Engineer: A tyrosine on a helix, close to a proline-bearing loop and a strand, marks this site on the antibiotic biosynthesis monooxygenase from a Hydrogenedentes bacterium.

The target sequence is: MISVIAKIPLQEGKADEFTEAFKEVAKGVATEEGNFLYSLNFSKKEPDLAVIMERYQDKEALGVHSESDHYKAFGPRIKDLVAGPPEVVIMKEIIVA

The starting nanobody is: QVQLVESGGGSVQAGGSLRLSCAASGSISNLLTVGWFRQAPGKEREGVAALIRLIGFTYYADSVKGRFTVSLDNAKNTVYLQMNSLKPEDTALYYCAADYLEEDSGGNAFSVDYWGQGTQVTVSA

Computed backbone of the complex, before any changes:
Amino acid sequence: MISVIAKIPLQEGKADEFTEAFKEVAKGVATEEGNFLYSLNFSKKEPDLAVIMERYQDKEALGVHSESDHYKAFGPRIKDLVAGPPEVVIMKEIIVA
Amino acid sequence: QVQLVESGGGSVQAGGSLRLSCAASGSISNLLTVGWFRQAPGKEREGVAALIRLIGFTYYADSVKGRFTVSLDNAKNTVYLQMNSLKPEDTALYYCAADYLEEDSGGNAFSVDYWGQGTQVTVSA
């Protein structure tokens, strides 16, 4: 199992617009057999930092996600919302309760 | 082990152009993110431009939008930074950086960061 954290700094006041774009990609991700989590999160401390938490079966499932039509459509919708370079970390799951 | 080698730095007068290159040794199919950072004397390192392939997105810092272009040549496994209309404020050490998807001997996948050693860009008034 693979966990992904994506941190995407947004331009001030763009969280709602980002959330609408995320809802659309999330509908497509729900059809991916190898995805087990795809959530969008904001904290009160950093209201303009989008945090996406993801879980995948393996590297093949991550590849299906990255090459999907719904994911390819996501980038263009958010390109003008981003304020800084996204940080993406891919990790092996060691222990899951 | 991925290696990143920058080239194309140098001195130029304000208004001029430079093209930076970053030759990468890693497999293009495993490249997640690649881009350019810079650090001027006495300042914190900042992101300049990046290709975030996982989301199909190209990032530019506000200070370089419209002047700089990042691109990737898949066949040469080389990322470029085209810098036009250069200003003295662009003077910095420029670093190439990339994240790759790697696997351990147990078949687990995870991301790993690599950095180049940097190339100096100096823009005179």

How do they meet?

Analyst: Structures and binding changes alike come from computed predictions, not measurements. Numbering runs sequentially along each chain. The binder's CDR2 covers that tyrosine, Y71, and the target loop around P86, while CDR3 meets target K59, I90 and K92.

Engineer: Each replacement is in the binder and is compared with the running best. What does S111V do?

Analyst: It is expected to hurt. In CDR3, S111 pairs backbone to backbone with target I90, and its hydroxyl also hydrogen-bonds to that backbone. Valine lacks the hydroxyl, which may matter, but this design cannot be placed reliably.

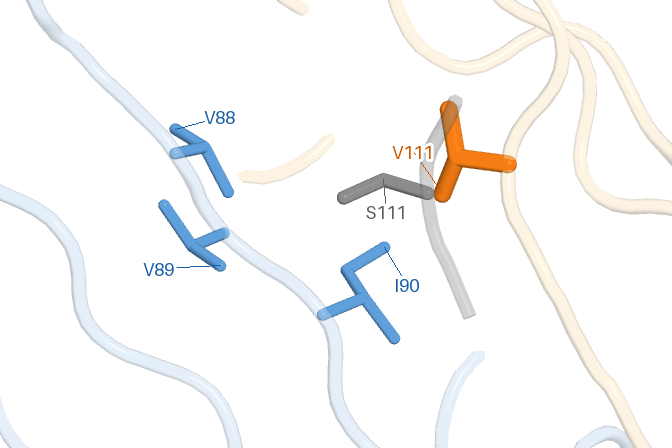
S111V beside target V88, V89 and I90, with the old side chain gray, the new one orange and target residues blue. Here and below, any dashes link polar atoms that lie close in one sampled model; the text follows the consensus of the predictions, so the two can differ.

Engineer: And N108Y+S111I?

Analyst: This too is expected to hurt. In CDR3, N108 rests against target K92, and isoleucine again removes the hydroxyl at 111. The new arrangement is uncertain, and neither replacement takes the blame alone.

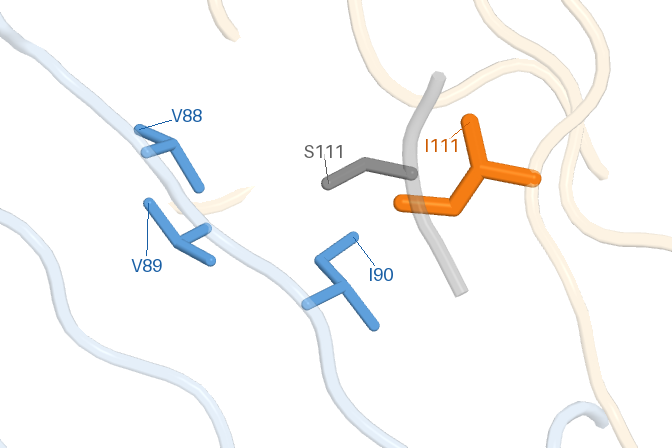
S111I near target V88, V89 and I90.

Engineer: What about Y59H, in CDR2?

Analyst: Histidine is expected to hurt. The binder's tyrosine lies over target G84 and P85. A smaller, more polar ring may cover that loop less well, though its position is unresolved.

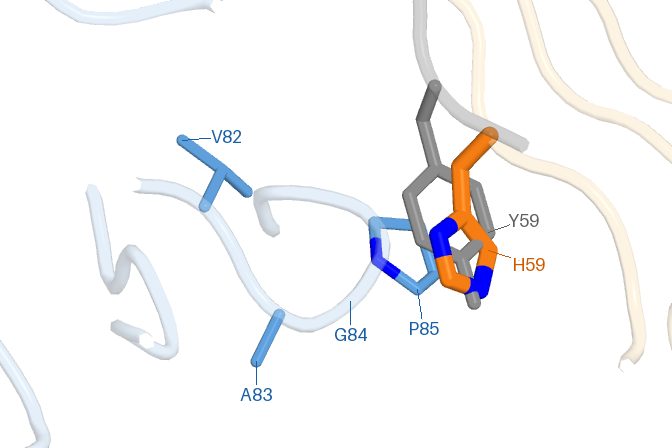
Y59H with target V82 through P85.

Engineer: How does L101A+F110Y fare in CDR3?

Analyst: The pair is expected to hurt. Binder L101 touches target K59 and I90, while F110 grazes target I90 through K92. Alanine removes nonpolar surface and tyrosine adds a hydroxyl, but no dependable structure shows which matters.

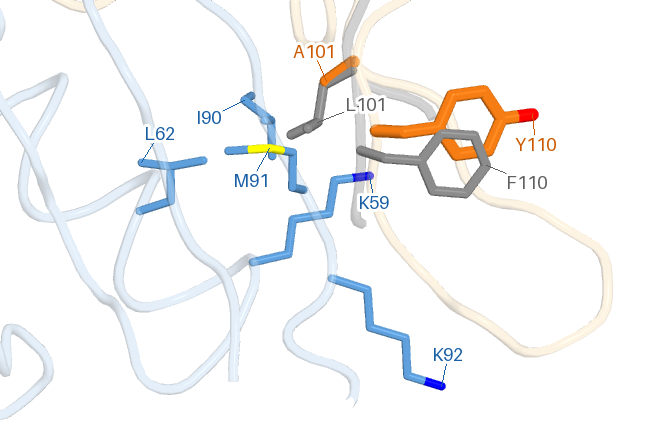
L101A+F110Y among target K59, I90, M91 and K92.

Engineer: And I55Q+D104Y?

Analyst: Together they are expected to hurt. In CDR2, I55 sits against target Y71 and P86, and in CDR3, D104 forms a salt bridge with target K92. Losing either the hydrophobic side chain or the charge could be costly; the resulting contacts are uncertain.

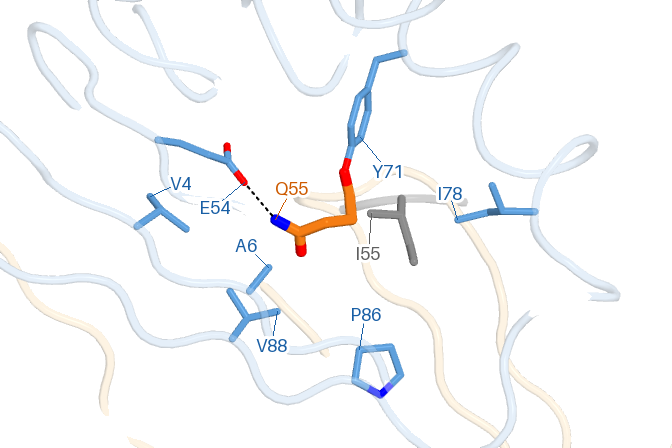
I55Q near target Y71, I78 and P86.

Engineer: What does L101W do?

Analyst: It is expected to hurt, leaving the binding geometry unclear. Leucine may simply fit against target K59 and I90 better than a bulky indole.

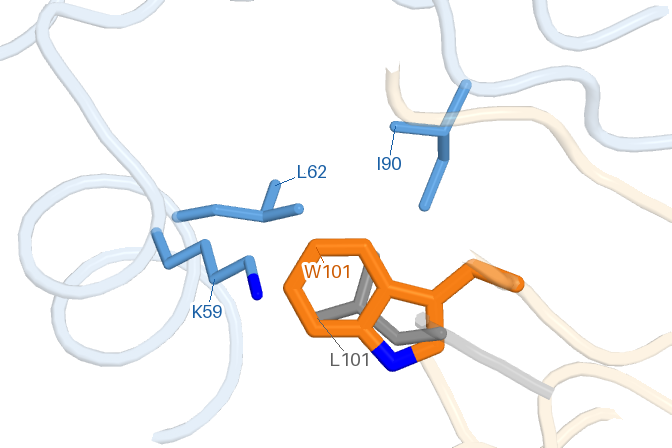
L101W beside target K59, L62 and I90.

Engineer: How about L54W+F57Y in CDR2?

Analyst: That is expected to make little difference. Binder W54 keeps leucine's backbone hydrogen bond to target Y71 and contact with V88, and also reaches L62, H65 and S66. Binder Y57 stays on target K79 and V82, gaining a hydrogen bond to the K79 backbone but leaving P86. The added contacts bring no clear predicted gain, so the start remains the running best.

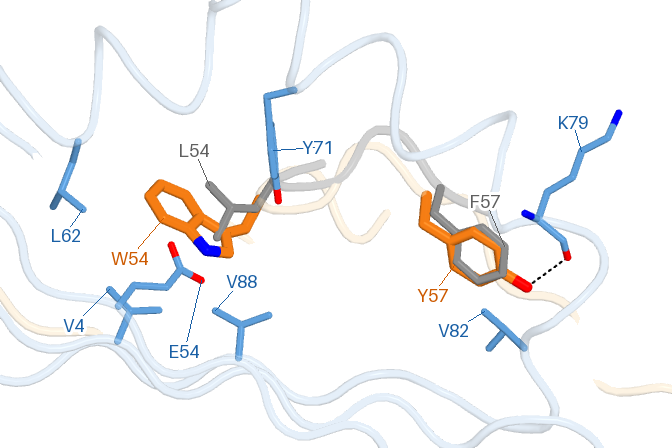
L54W+F57Y among target L62, Y71, K79, V82 and V88.

Engineer: And L32I+S111D?

Analyst: This design is expected to hurt. In CDR1, L32 touches target I90, the residue that binder S111 hydrogen-bonds to. Aspartate cannot donate serine's side-chain bond and brings a charge to that strand. This is a plausible cause, but there are two replacements and no trustworthy placement.

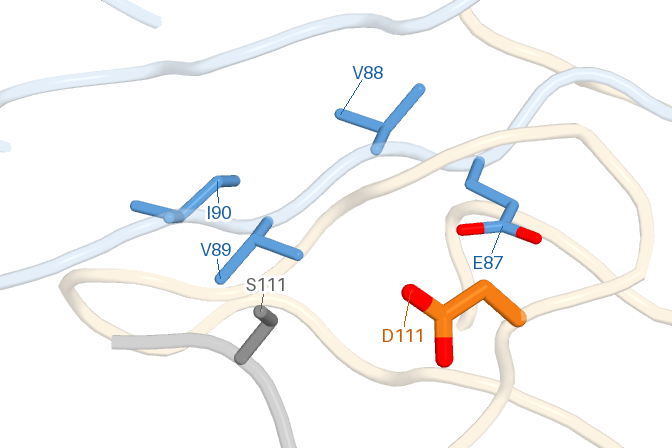
S111D overlaid on the earlier design's pose, beside target E87 through I90.

Engineer: What about L54F+D99L?

Analyst: These are expected to help greatly, and both enter the running best. Binder F54 retains the backbone bond to target Y71 and spreads from V88 onto P86. In CDR3, D99 only brushes target V88, whereas leucine settles against it. Binder L101 loses target K59. Better nonpolar cover around V88 probably explains the gain, though the credit cannot be divided.

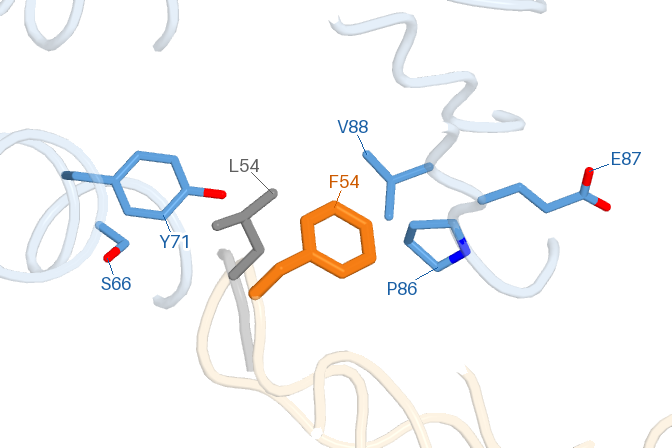
L54F with target Y71, P86 and V88.

Engineer: And I55F on that background?

Analyst: It is expected to help by a wide margin and is carried forward. Isoleucine touches only target Y71 and P86; phenylalanine adds I8, F74 and I78, apparently filling a hydrophobic pocket. Binder F57 also gains target G75 and I78, and framework F37 meets target P85.

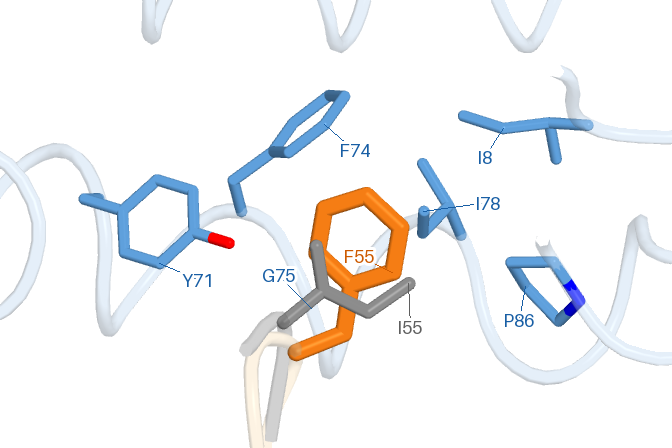
I55F among target I8, Y71, F74, I78 and P86.

Engineer: How does F55P+A109L compare?

Analyst: Binding is expected to stay about the same, so neither is kept. Proline holds target Y71 and F74 and adds G75, but gives up I8, I78 and P86. In CDR3, L109 adds target I2 to alanine's contact with K59. Binder F54 trades its partners for target S66, while binder A50 and Y59 gain loop contacts. Gains may offset losses.

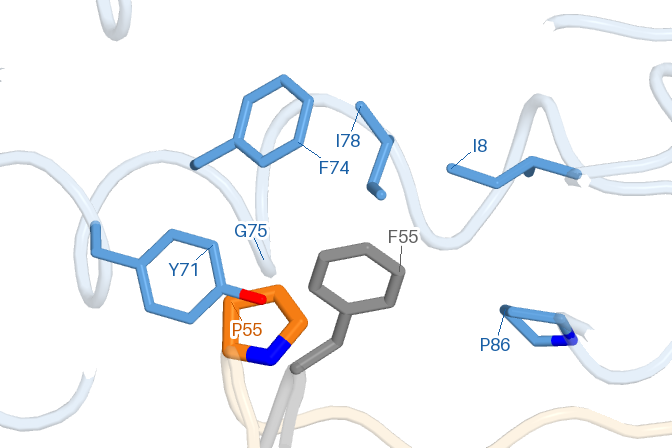
F55P near target Y71, F74, G75 and I78.

Engineer: What does F57T do?

Analyst: Threonine is expected to hurt badly. Binder F57 spans target G75, I78, K79, V82 and P86. A short polar side chain probably cannot bridge helix and loop that way, and no reliable arrangement emerges.

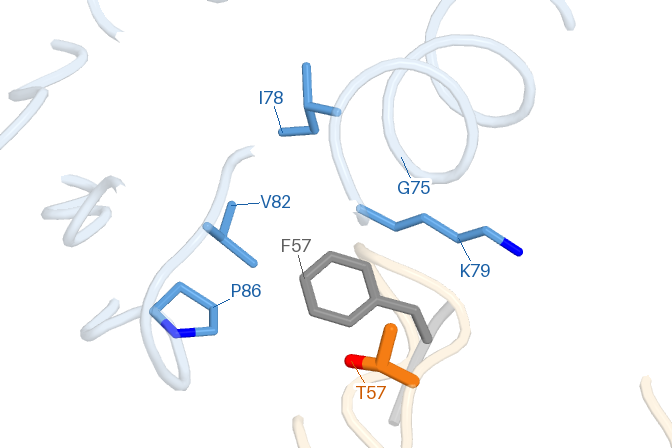
F57T with target G75, I78, K79, V82 and P86.

Engineer: And L32I by itself?

Analyst: It is expected to hurt. Both isomers only skim target I90. Elsewhere, binder F54 loses target P86, while binder F55 and L101 gain target A6 and K59, respectively. These contacts do not clearly explain the result.

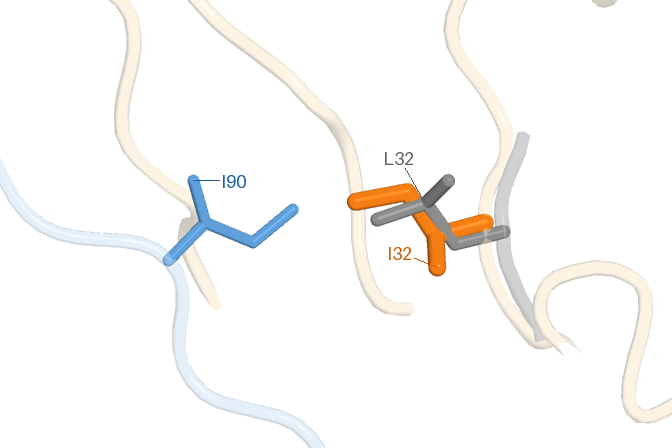
L32I beside target I90.

Engineer: What about T33Q+V112I?

Analyst: The pair is expected to help and joins the running best. In CDR1, T33 has no consistent partner, but the longer glutamine hydrogen-bonds to the backbone of target P86. Position 112 in CDR3 makes no lasting contact either way. Binder A50 gains target P85, and binder Y59 bonds to the target's A83 backbone, while binder F57 leaves P86. A firmer hold on the loop seems likely, though V112I may contribute.

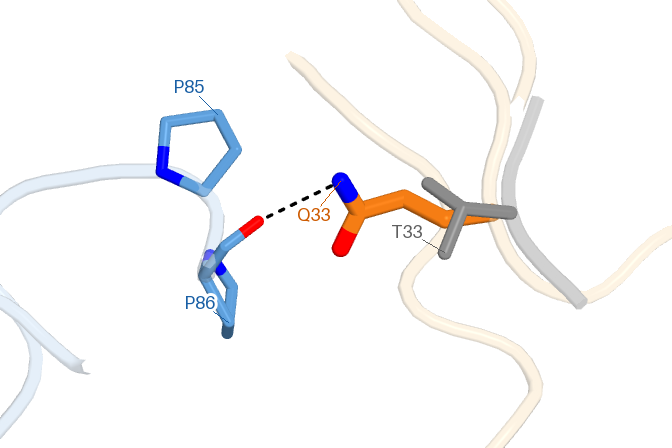
T33Q next to target P85 and P86.

Engineer: And F55I+F57V?

Analyst: They are expected to hurt. Binder I55 keeps only target Y71 from the pocket, and binder V57 retains target G75 and K79 but loses I78 and V82. Both remain hydrophobic, suggesting that size and shape matter too.

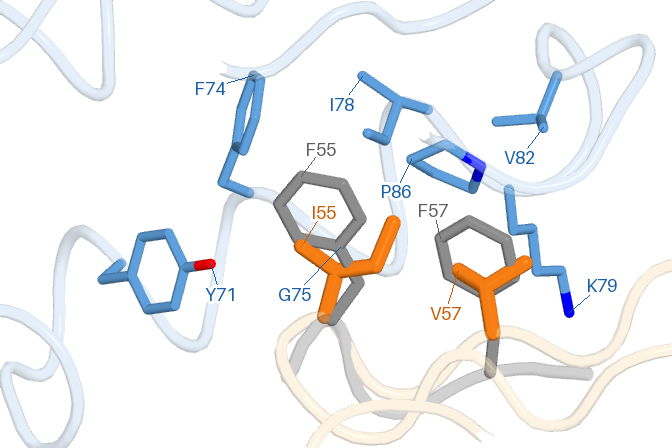
F55I+F57V among target Y71, F74, I78, K79 and V82.

Engineer: How does F57D+A109M fare?

Analyst: It is expected to hurt severely, with no dependable placement. Aspartate puts a charge where the binder's ring covers target I78 and V82, and methionine enlarges a residue that lightly touches target I2, K59 and I90 through K92. F57T suggests that losing the ring could be enough.

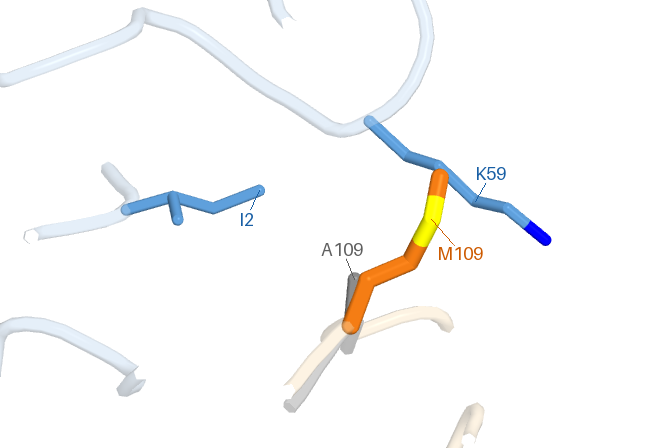
A109M overlaid on the earlier design's pose, near target I2 and K59.

Engineer: What does L99S do?

Analyst: Serine is expected to hurt. It hardly reaches target V88, which leucine covers. Binder A50 and F54 lose target P85 and P86, respectively, although binder F57 regains P86. This single replacement supports a role for nonpolar bulk at 99.

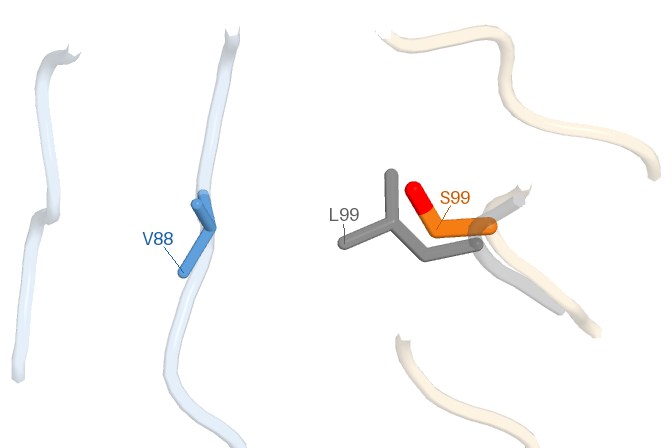
L99S beside target V88.

Engineer: And E103R+S111R?

Analyst: These are expected to hurt a great deal. In CDR3, E103 forms a salt bridge with target K59, which arginine could repel. Arginine at 111 removes the hydroxyl bonded to target I90 and may crowd the strand. The geometry is unresolved, and the effects cannot be separated.

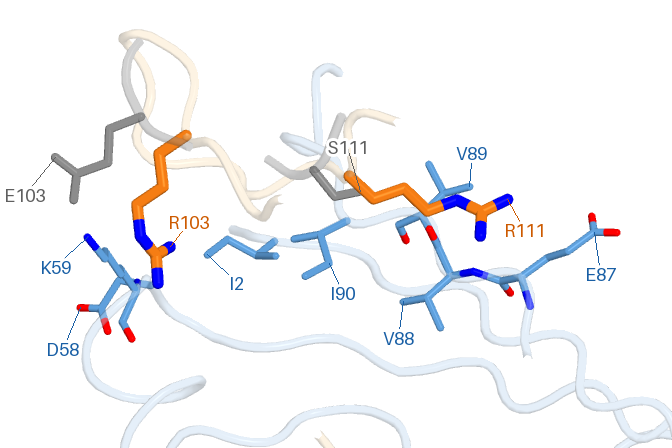
E103R+S111R overlaid on the earlier design's pose, with target K59 and E87 through I90.

Engineer: What about I52S+F54Y?

Analyst: That design is expected to hurt. In CDR2, I52 rests on target P86, a contact serine loses. Binder Y54 keeps target Y71 and V88 but also leaves P86. Binder F55 shifts from target F74 and I78 toward V88, and binder F57 regains P86. Either replacement might unsettle the pocket.

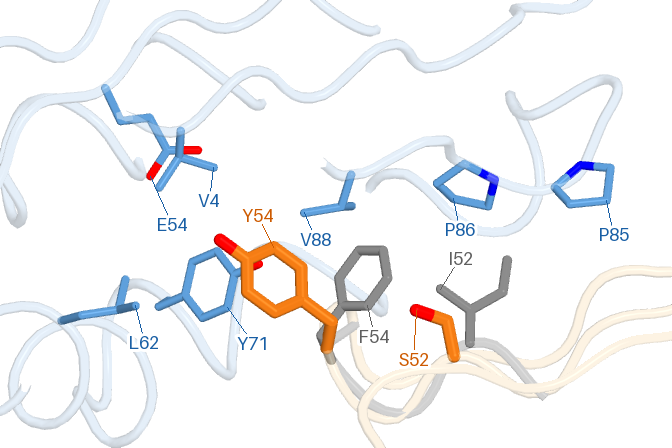
I52S+F54Y among target Y71, P85, P86 and V88.

Engineer: Which design is best overall?

Analyst: The one carrying T33Q+L54F+I55F+D99L+V112I. It is predicted to bind far better than the start, with a confidently modelled interface.

Its sequence is: QVQLVESGGGSVQAGGSLRLSCAASGSISNLLQVGWFRQAPGKEREGVAALIRFFGFTYYADSVKGRFTVSLDNAKNTVYLQMNSLKPEDTALYYCAALYLEEDSGGNAFSIDYWGQGTQVTVSA

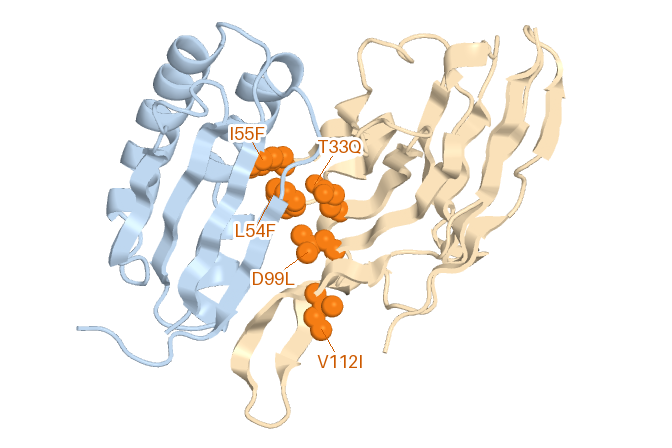
The whole complex, with the target pale blue, the binder pale orange and side chains that differ from the start as orange spheres.

Engineer: What does this target want from a binder?

Analyst: The predictions favor a hydrophobic CDR2, with F55 in the pocket by target Y71, F57 across helix and loop, and I52, F54 and Y59 around the target's two prolines. Binder L99 adds nonpolar cover on target V88. Polar groups suit places with partners: binder Q33, Y59 and S111 bond to the target backbone, and binder E103 pairs with target K59. The predictions argue against small or charged residues at 57, serine at 99, histidine at 59, tryptophan at 101, isoleucine at 32 and giving up the serine at 111.